# Nanobody mutants against a Chryseobacterium HEPN domain-containing protein

Target, a HEPN domain-containing protein from Chryseobacterium: MANSLDHAKHNHTLCKNLRDGNIFYDWCVTTAFYSALHYVNLKILPCKISQDTITNIKEAQQKLNSPTLHDTRLKLVKLQCDTIAKQYRWLKDHAHNARYVTYKIPVGNADKAIDFLNKIAKYCTTK

Starting nanobody, numbered sequentially along the chain: QVQLVESGGGLVQPGRSLRLSCAASGYTFIILFMAWYRQAPGKQRELVASIFQEDITKYADSVKGRFTISRDNGKNTVYLQMNSLKPEDTAVYYCNVNGLGYWGQGTQVTVSS

In silico complex, binder last:
């Protein structure tokens, strides 16, 4: 169960390394999102939905009738981690776009992704 | 000490194929991101292809549809399959892991009539 924090930290370090290379702004956004995904897992599961204790994201997906695991995780973040929910949503939406759109990702988006990731990391790793 | 060893280069005629390999050793970190770069004489090193995790890939426009990056998770080896080679693909090819500043000696690819 320490694996989620380790995955979060590995992707966090990768994101910073890619930013330092000044080439990989799209990958900065993508890796920031995957780091944040692993950070929020520390807070959102287990959870209670309609008095049931839910222990994994697939079970939460069924209970919330959510179309994807990513959308399910966002819903849980909104319910349990509202302070960073807007930052998490931004990362999710922009990571998806970075993979599939033809326009180049500006450096400002990479820096914003890192800023949001740092905020999420602090929220998820402090008491 | 991190070591990157590129191999698979050679002299080939236009239209032919080569498969490059890169083996990484001497590291204590988890490799999540691997990339191939190339550098022609007198030019800056340019990104050719990248892979995140096992299957999330991106390519430079000049090689899209001709080159395929892949990795072997069990061996921490990255590959570049280069099809339909053109003279402008002539360069020394280098691999990179996790965006770090470690580089090997590279492998020469020469495409000439």
């Amino acid at each position: 169960m320490a694996n989620s924090l380790d995955h979060a930290k590995h992707n966090h370090t990768l994101c910073k390394n890619l930013r330092d290379g000044n080439i990989f702004y799209d990958w900065c956004v993508t890796t920031a999102f995957y780091s944040a995904l692993h950070y929020v897992n520390l807070k959102i599961l287990p959870c209670k939905i309609s008095q049931d204790t839910i222990t994994n994201i697939k079970e939460a997906q069924q209970k919330l009738n959510s179309p994807t695991l990513h959308d399910t995780r966002l819903k849980l973040v909104k319910l349990q981690c509202d302070t960073i929910a807007k930052q998490y949503r931004w990362l999710k939406d922009h990571a998806h776009n970075a993979r599939y759109v033809t326009y180049k990702i500006p450096v400002g988006n990479a820096d914003k992704a890192i800023d949001f990731l740092n905020k999420i990391a602090k929220y998820c790793t402090t008491k | 000490q991190v070591q990157l060893v590129e191999s698979g280069g050679g002299l080939v005629q236009p239209g032919r194929s080569l498969r490059l390999s890169c083996a990484a050793s001497g590291y204590t970190f988890i490799i999540l991101f691997m990339a191939w770069y190339r550098q022609a004489p007198g030019k800056q090193r340019e990104l050719v292809a990248s892979i995140f995790q096992e299957d999330i890939t991106k390519y430079a426009d000049s090689v899209k549809g001709r080159f395929t990056i892949s990795r072997d998770n069990g061996k921490n080896t990255v590959y570049l399959q280069m099809n339909s080679l053109k003279p402008e693909d002539t360069a020394v090819y280098y691999c990179n892991v996790n965006g770090l500043g470690y580089w090997g000696q590279g492998t020469q690819v020469t495409v000439s009539s």

Every structure and binding effect described here is predicted by computation, not measured.

## CDR1 and CDR2 against the target helices

L32D, in CDR1, makes predicted binding much weaker than that of the starting design, which serves as the template (the best design so far). The binder's L32 rests against target H10, N11 and L14. The mutant cannot be placed reliably on the target, so its contacts are unknown. Aspartate may be costly because it brings a charge next to the hydrophobic L14.

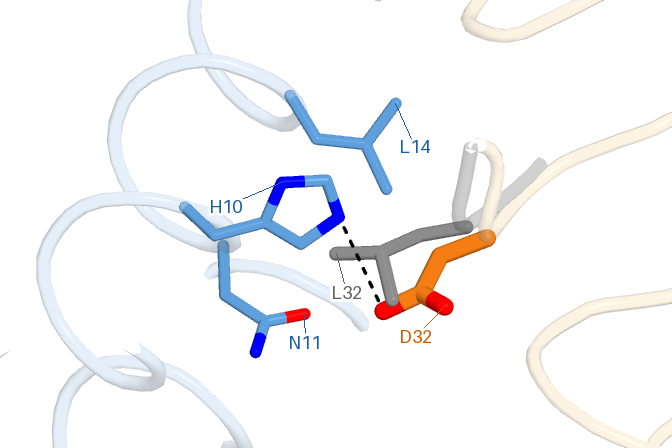
L32D beside target H10, N11 and L14, with the old side chain in gray, the new one in orange and target residues in blue. These views use one predicted model apiece and draw its polar contacts as dashes; the text follows the consensus of the predictions, so the two can differ.

With K58R, in CDR2, predicted affinity increases. The lysine lies along target D26 and W27, forming a salt bridge with D26 and a hydrogen bond to the A98 backbone. Arginine keeps the bridge and the packing, trades the A98 bond for bonds to target T30 and the D26 backbone, and reaches V101. Its guanidinium group can serve several acceptors at once, which probably outweighs the loss of contact between binder I56 and target R99. This mutant becomes the template.

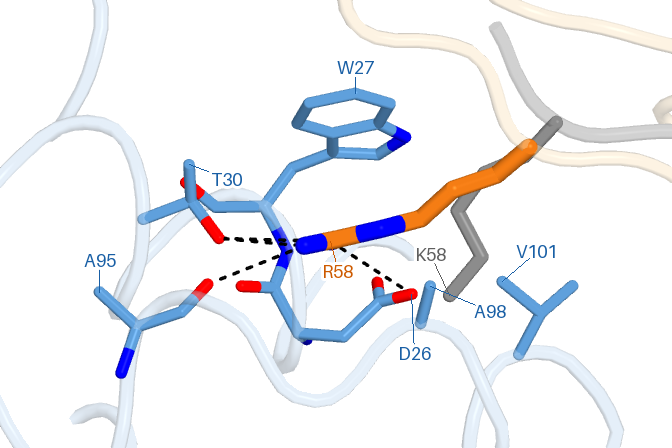
K58R with target D26, W27, T30, A98 and V101.

The combination of F33D, S50V, F52Y and Y59L is predicted to be severely damaging, and it yields no dependable model of the complex. In the template, F33 covers target L14, L18, F24 and W27, S50 hydrogen-bonds to W27, and F52 spans L14, W27, T30, T31 and Y34. Binder Y59 only grazes target V101. An aspartate in the hydrophobic patch under F33 is a plausible cause, but the four effects cannot be separated.

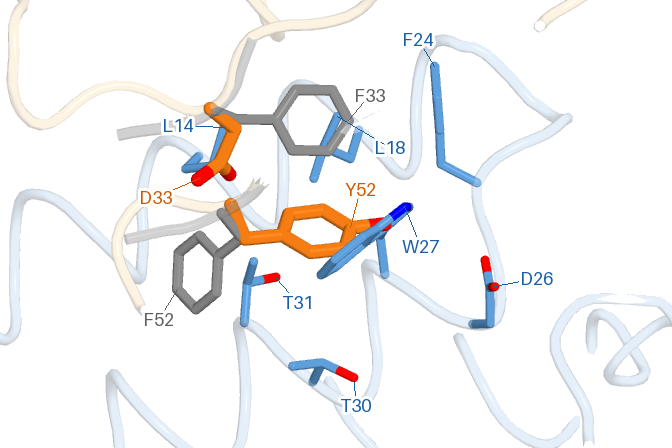
F52Y and F33D overlaid on the template's pose, with target L14, L18, F24, W27, T30 and T31.

Predicted binding is weaker with L32N. Asparagine donates or accepts hydrogen bonds readily, and it forms one with target N11, but the leucine's packing against H10, N11 and L14 is gone. Binder R58 also loses touch with target V101. In this template, the new bond apparently does not repay the lost packing.

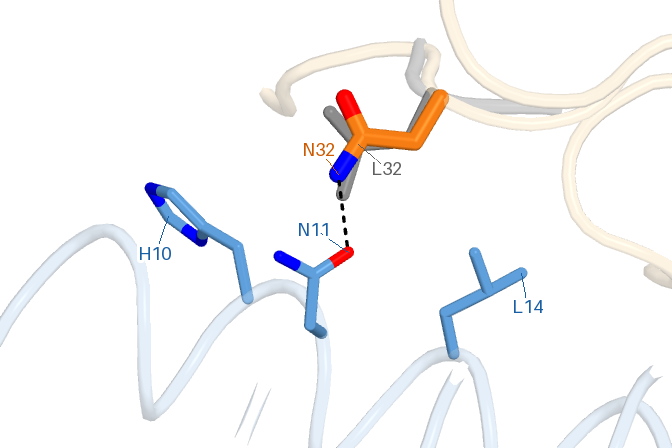
L32N with target H10, N11 and L14.

L32K is predicted to be strongly deleterious. The lysine runs along target H10 and hydrogen-bonds to H7, giving up the leucine's contacts with N11 and L14, and binder R58 again leaves target V101. Both charges tried at position 32 do worse than neutral asparagine, which suggests that this spot accommodates charge poorly. The template keeps L32.

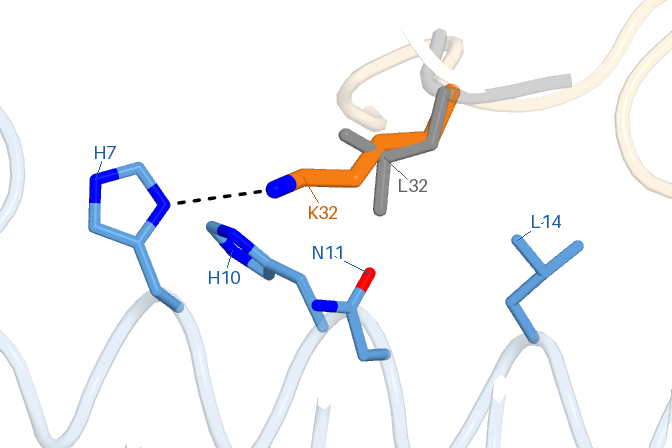
L32K with target H7, H10, N11 and L14.

Predicted affinity decreases sharply when S50T, F52L, T57V and R58K are made together in CDR2. No reliable pose emerges. The mutant adds bulk at position 50 beside target W27, removes the ring that reaches from target L14 to Y34, and undoes the earlier arginine gain. Binder T57 has only a marginal contact with W27. Since the starting design binds in the model with K58, that reversion is unlikely to be the whole explanation.

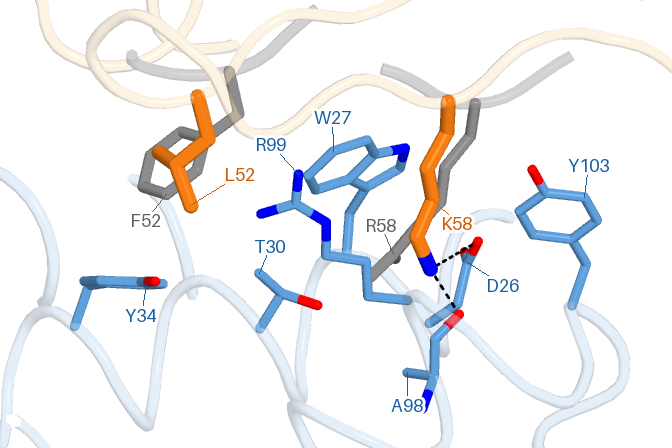
R58K and F52L with target D26, W27, T30, Y34, A98 and R99.

## The H7–L18 stretch and the surface around Y34

Together, F29G, I30M and L32N in CDR1 and G99A in CDR3 are predicted to be beneficial. Binder M30 extends the isoleucine's contact with target H10 to H7. N32 replaces the leucine's packing with hydrogen bonds to both H10 and N11. The methyl group of A99 settles against target N17 and L18, which glycine hardly reaches, while binder N98 eases away from L14. Position 29 has no persistent target contact before or after.

L32N is unfavorable on its own, so either the other mutations outweigh it or they help it sit better, as the added H10 bond suggests. No single mutation can take the credit, and all four pass into the new template.

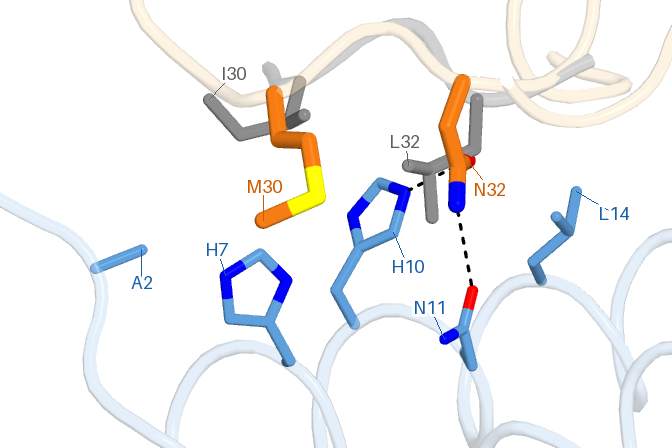
L32N and I30M with target A2, H7, H10, N11 and L14.

A mutant carrying M30F, N32F, S50V and N98Y has far weaker predicted binding, and its position on the target is uncertain. Three aromatic rings arrive along one target helix, where M30 meets H7 and H10, N32 bonds to H10 and N11, and N98 merely brushes H10, L14 and N17. Crowding is plausible. The mutant also removes the hydrogen-bonding groups of N32 and S50, so the cause remains open.

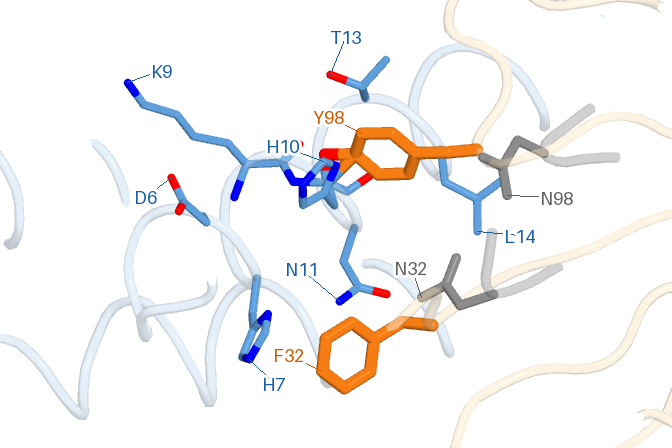
N98Y and N32F with target D6, H7, H10, N11, T13 and L14.

I56Q, in CDR2, is predicted to be advantageous. The isoleucine makes nonpolar contacts with target W27 and Y34. Glutamine stays against W27, reaches R99 and forms a hydrogen bond with Y34. A carbon stem with a polar tip seems well matched to a site where aromatic rings lie next to a hydroxyl and a charged group. Q56 joins the template.

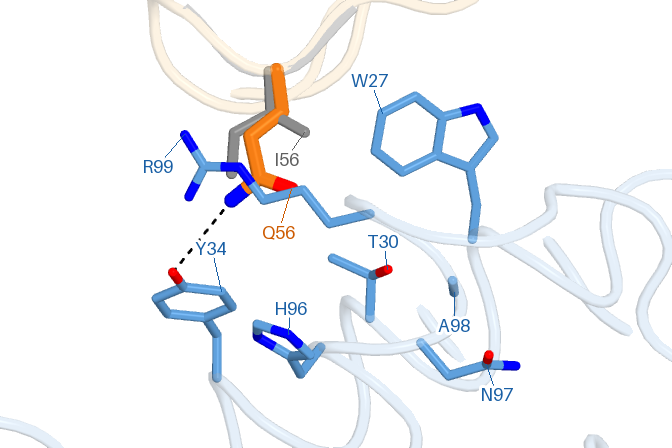
I56Q with target W27, T30, Y34 and R99.

## The W27 patch and its neighbors D26 and R99

F33L, in CDR1, greatly decreases predicted affinity. Of the phenylalanine's target partners, leucine keeps L18 and W27 but misses L14 and F24. Other binder residues shift too: N32 loses its bond to target H10, F52 leaves L14, and A99 leaves N17. New contacts from binder Y37 to target F24 and from binder N98 to L14 do not compensate. The broad ring probably both fills the patch and holds its neighbors in register.

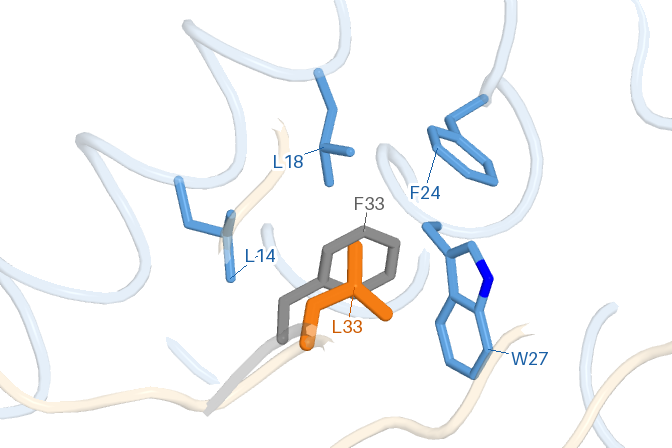
F33L with target L14, L18, F24 and W27.

R58F is predicted to be very harmful, leaving no trustworthy pose. The template's arginine lies against target D26 and W27, with a salt bridge to D26 and a hydrogen bond to T30. Phenylalanine could in principle contact the tryptophan, but it can make neither polar interaction. As lysine and arginine both pair with D26, positive charge looks important here.

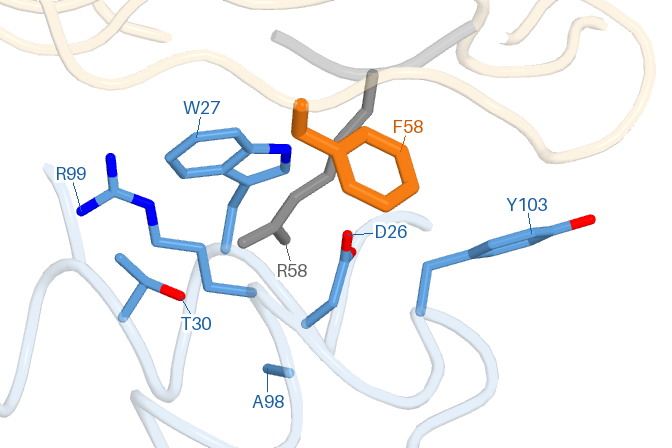
R58F with target D26, W27, T30, A98 and R99.

With D55Y, in CDR2, predicted binding is much weaker. The template's aspartate forms a salt bridge with target R99. Tyrosine still lies against that arginine, but without a complementary charge. Staying in contact with R99 thus appears to be worth much less than pairing with it electrostatically.

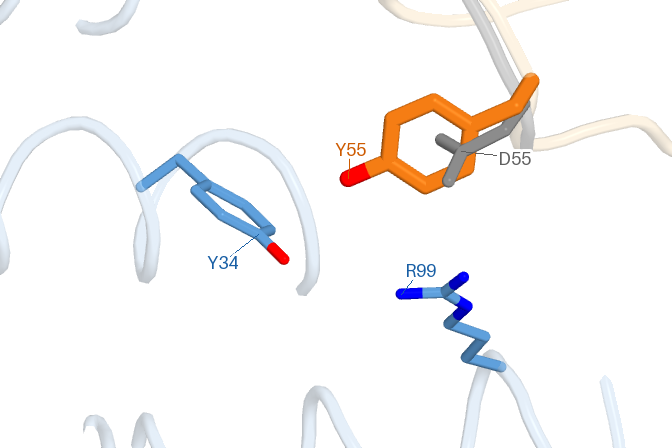
D55Y with target Y34 and R99.

Predicted affinity falls steeply for F52D, and the complex can no longer be modelled with confidence. Binder F52 lies across target L14, W27, T30, T31 and Y34, linking two helical stretches. Aspartate is too short to cover that surface, and it would probably have to shed water with no positive partner among those residues.

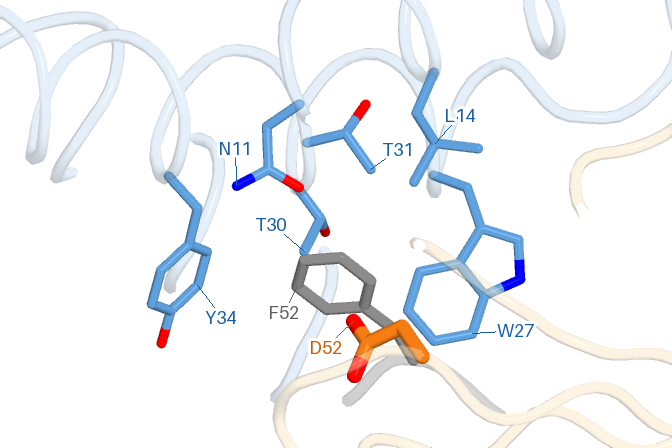
F52D overlaid on the template's pose, with target L14, W27, T30, T31 and Y34.

S50L is predicted to be highly damaging and gives no settled pose. The small serine in CDR2 sits close against target W27 and hydrogen-bonds to it. Leucine cannot make that bond and needs more room. Although tryptophan is largely hydrophobic, its ring NH is polar, and this position seems to suit a compact hydrogen-bonding partner.

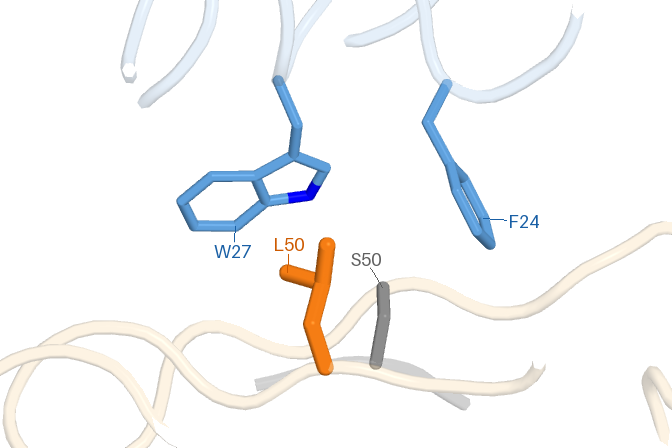
S50L with target F24 and W27.

Combining S50G, F52W, D55T and A99G makes predicted binding far weaker, with no reliable placement on the target. The mutations remove the hydroxyl that bonds to target W27, the charge that pairs with R99 and the methyl that meets N17 and L18. They also enlarge the ring at binder position 52. With so much changed, the result does not show whether tryptophan alone would fit.

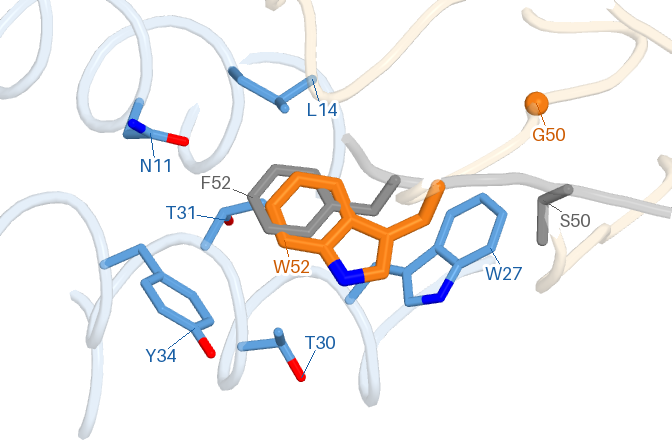
F52W and S50G with target N11, L14, W27, T30, T31 and Y34.

## Contacts around L18, H10 and L14

A99E, in CDR3, is predicted to be markedly deleterious. Glutamate keeps the alanine's contacts with target N17 and L18 and extends to F24. Binder M30 gains a backbone hydrogen bond to target H10, and binder Y37 meets F24. These added contacts do not explain the decline. One possibility is the cost of placing an unpaired carboxylate beside the hydrophobic L18 and F24.

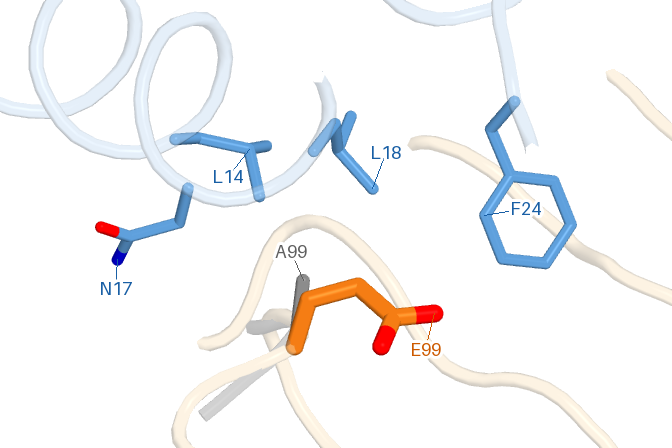
A99E with target L14, N17, L18 and F24.

M30L, in CDR1, is predicted to be about neutral. Leucine retains the methionine's contact with target H10 and drops the one with H7. The H7 contact therefore seems to contribute little, and either nonpolar side chain serves. The template stays as it is, with M30.

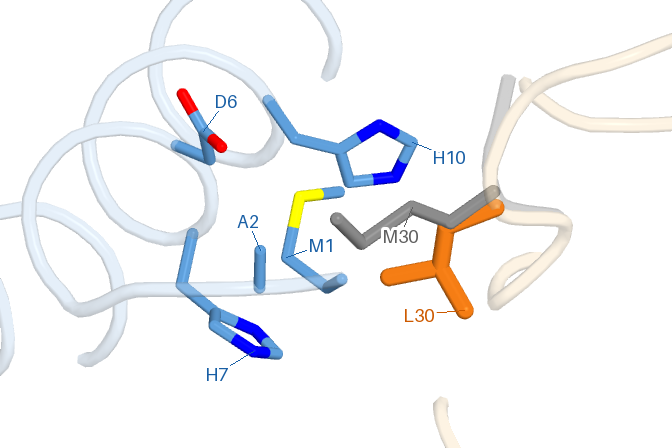
M30L with target A2, D6, H7 and H10.

For F33L, S50I, F52I and Q56I together, predicted affinity decreases drastically, and the pose is unresolved. Branched aliphatic side chains replace both rings over target L14 and W27, along with the groups that hydrogen-bond to W27 and Y34. F33L is already very unfavorable alone, and Q56I reverses an earlier gain. The separate effects of S50I and F52I are unknown.

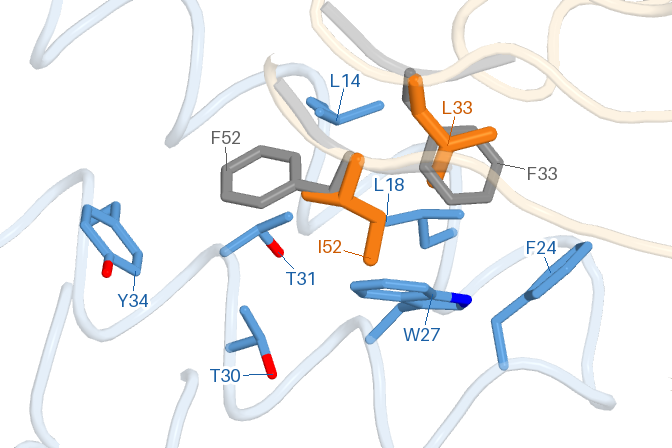
F52I and F33L overlaid on the template's pose, with target L14, L18, F24, W27, T30, T31 and Y34.

F33I is predicted to be extremely harmful, and no convincing pose is found. Isoleucine is hydrophobic, but it branches near the backbone and lacks the flat face that phenylalanine presents to target L14, L18, F24 and W27. Taken with F33L, this suggests that the patch needs the ring's size and shape as well as its nonpolar character.

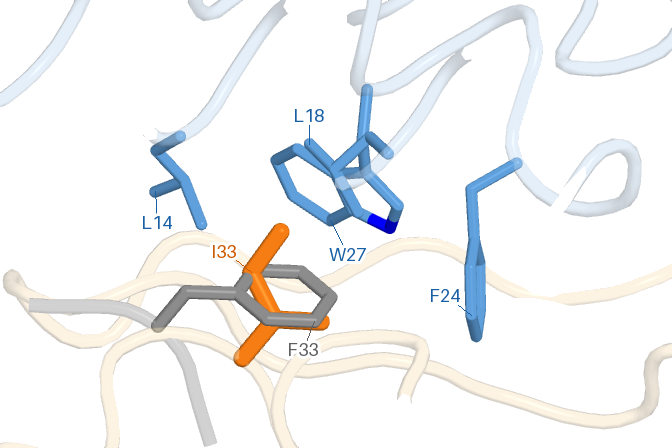
F33I with target L14, L18, F24 and W27.

## What the target wants from a binder

The best design overall is the template reached with I56Q, which carries F29G, I30M, L32N, I56Q, K58R and G99A. Its predicted binding is much stronger than that of the starting nanobody, and its interface is modelled with confidence.

Best design: QVQLVESGGGLVQPGRSLRLSCAASGYTGMINFMAWYRQAPGKQRELVASIFQEDQTRYADSVKGRFTISRDNGKNTVYLQMNSLKPEDTAVYYCNVNALGYWGQGTQVTVSS

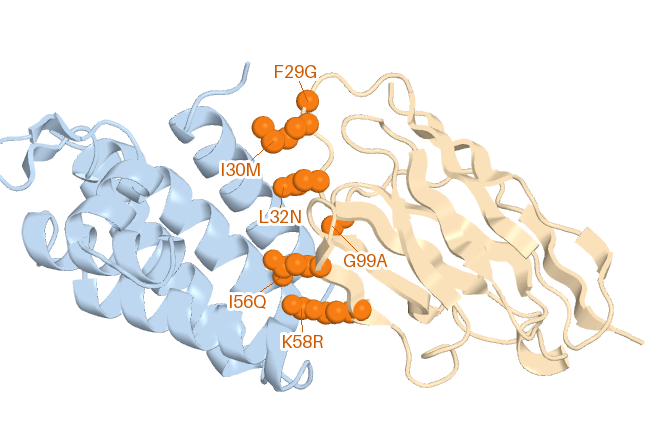
The whole final complex, with the target in pale blue, the binder in pale orange and side chains that differ from the start as orange spheres.

The predictions favor an aromatic center built on target L14 and W27. Binder F33 covers these along with L18 and F24, while F52 extends to T30, T31 and Y34. Framework L47 also contacts target F24, though it is never varied. Beside the rings, binder position 50 does best as a small serine bonded to W27.

Around that center, the predictions favor matched polar partners: binder R58 for target D26 and T30, binder D55 for target R99, and binder Q56 for target Y34. At position 30, methionine or leucine suits target H10, and a small, nonpolar A99 suits target N17 and L18. Binder N32 bonds to H10 and N11, but it is favored only as part of the set with G29, M30 and A99.

The changes to avoid, according to the predictions, are charges at binder position 32, acidic residues at 52 or 99, aliphatic replacements for F33, bulky hydrophobic residues at 50, and aromatic rings in place of either salt bridge. Added contacts appear to help only when their chemistry matches the target surface.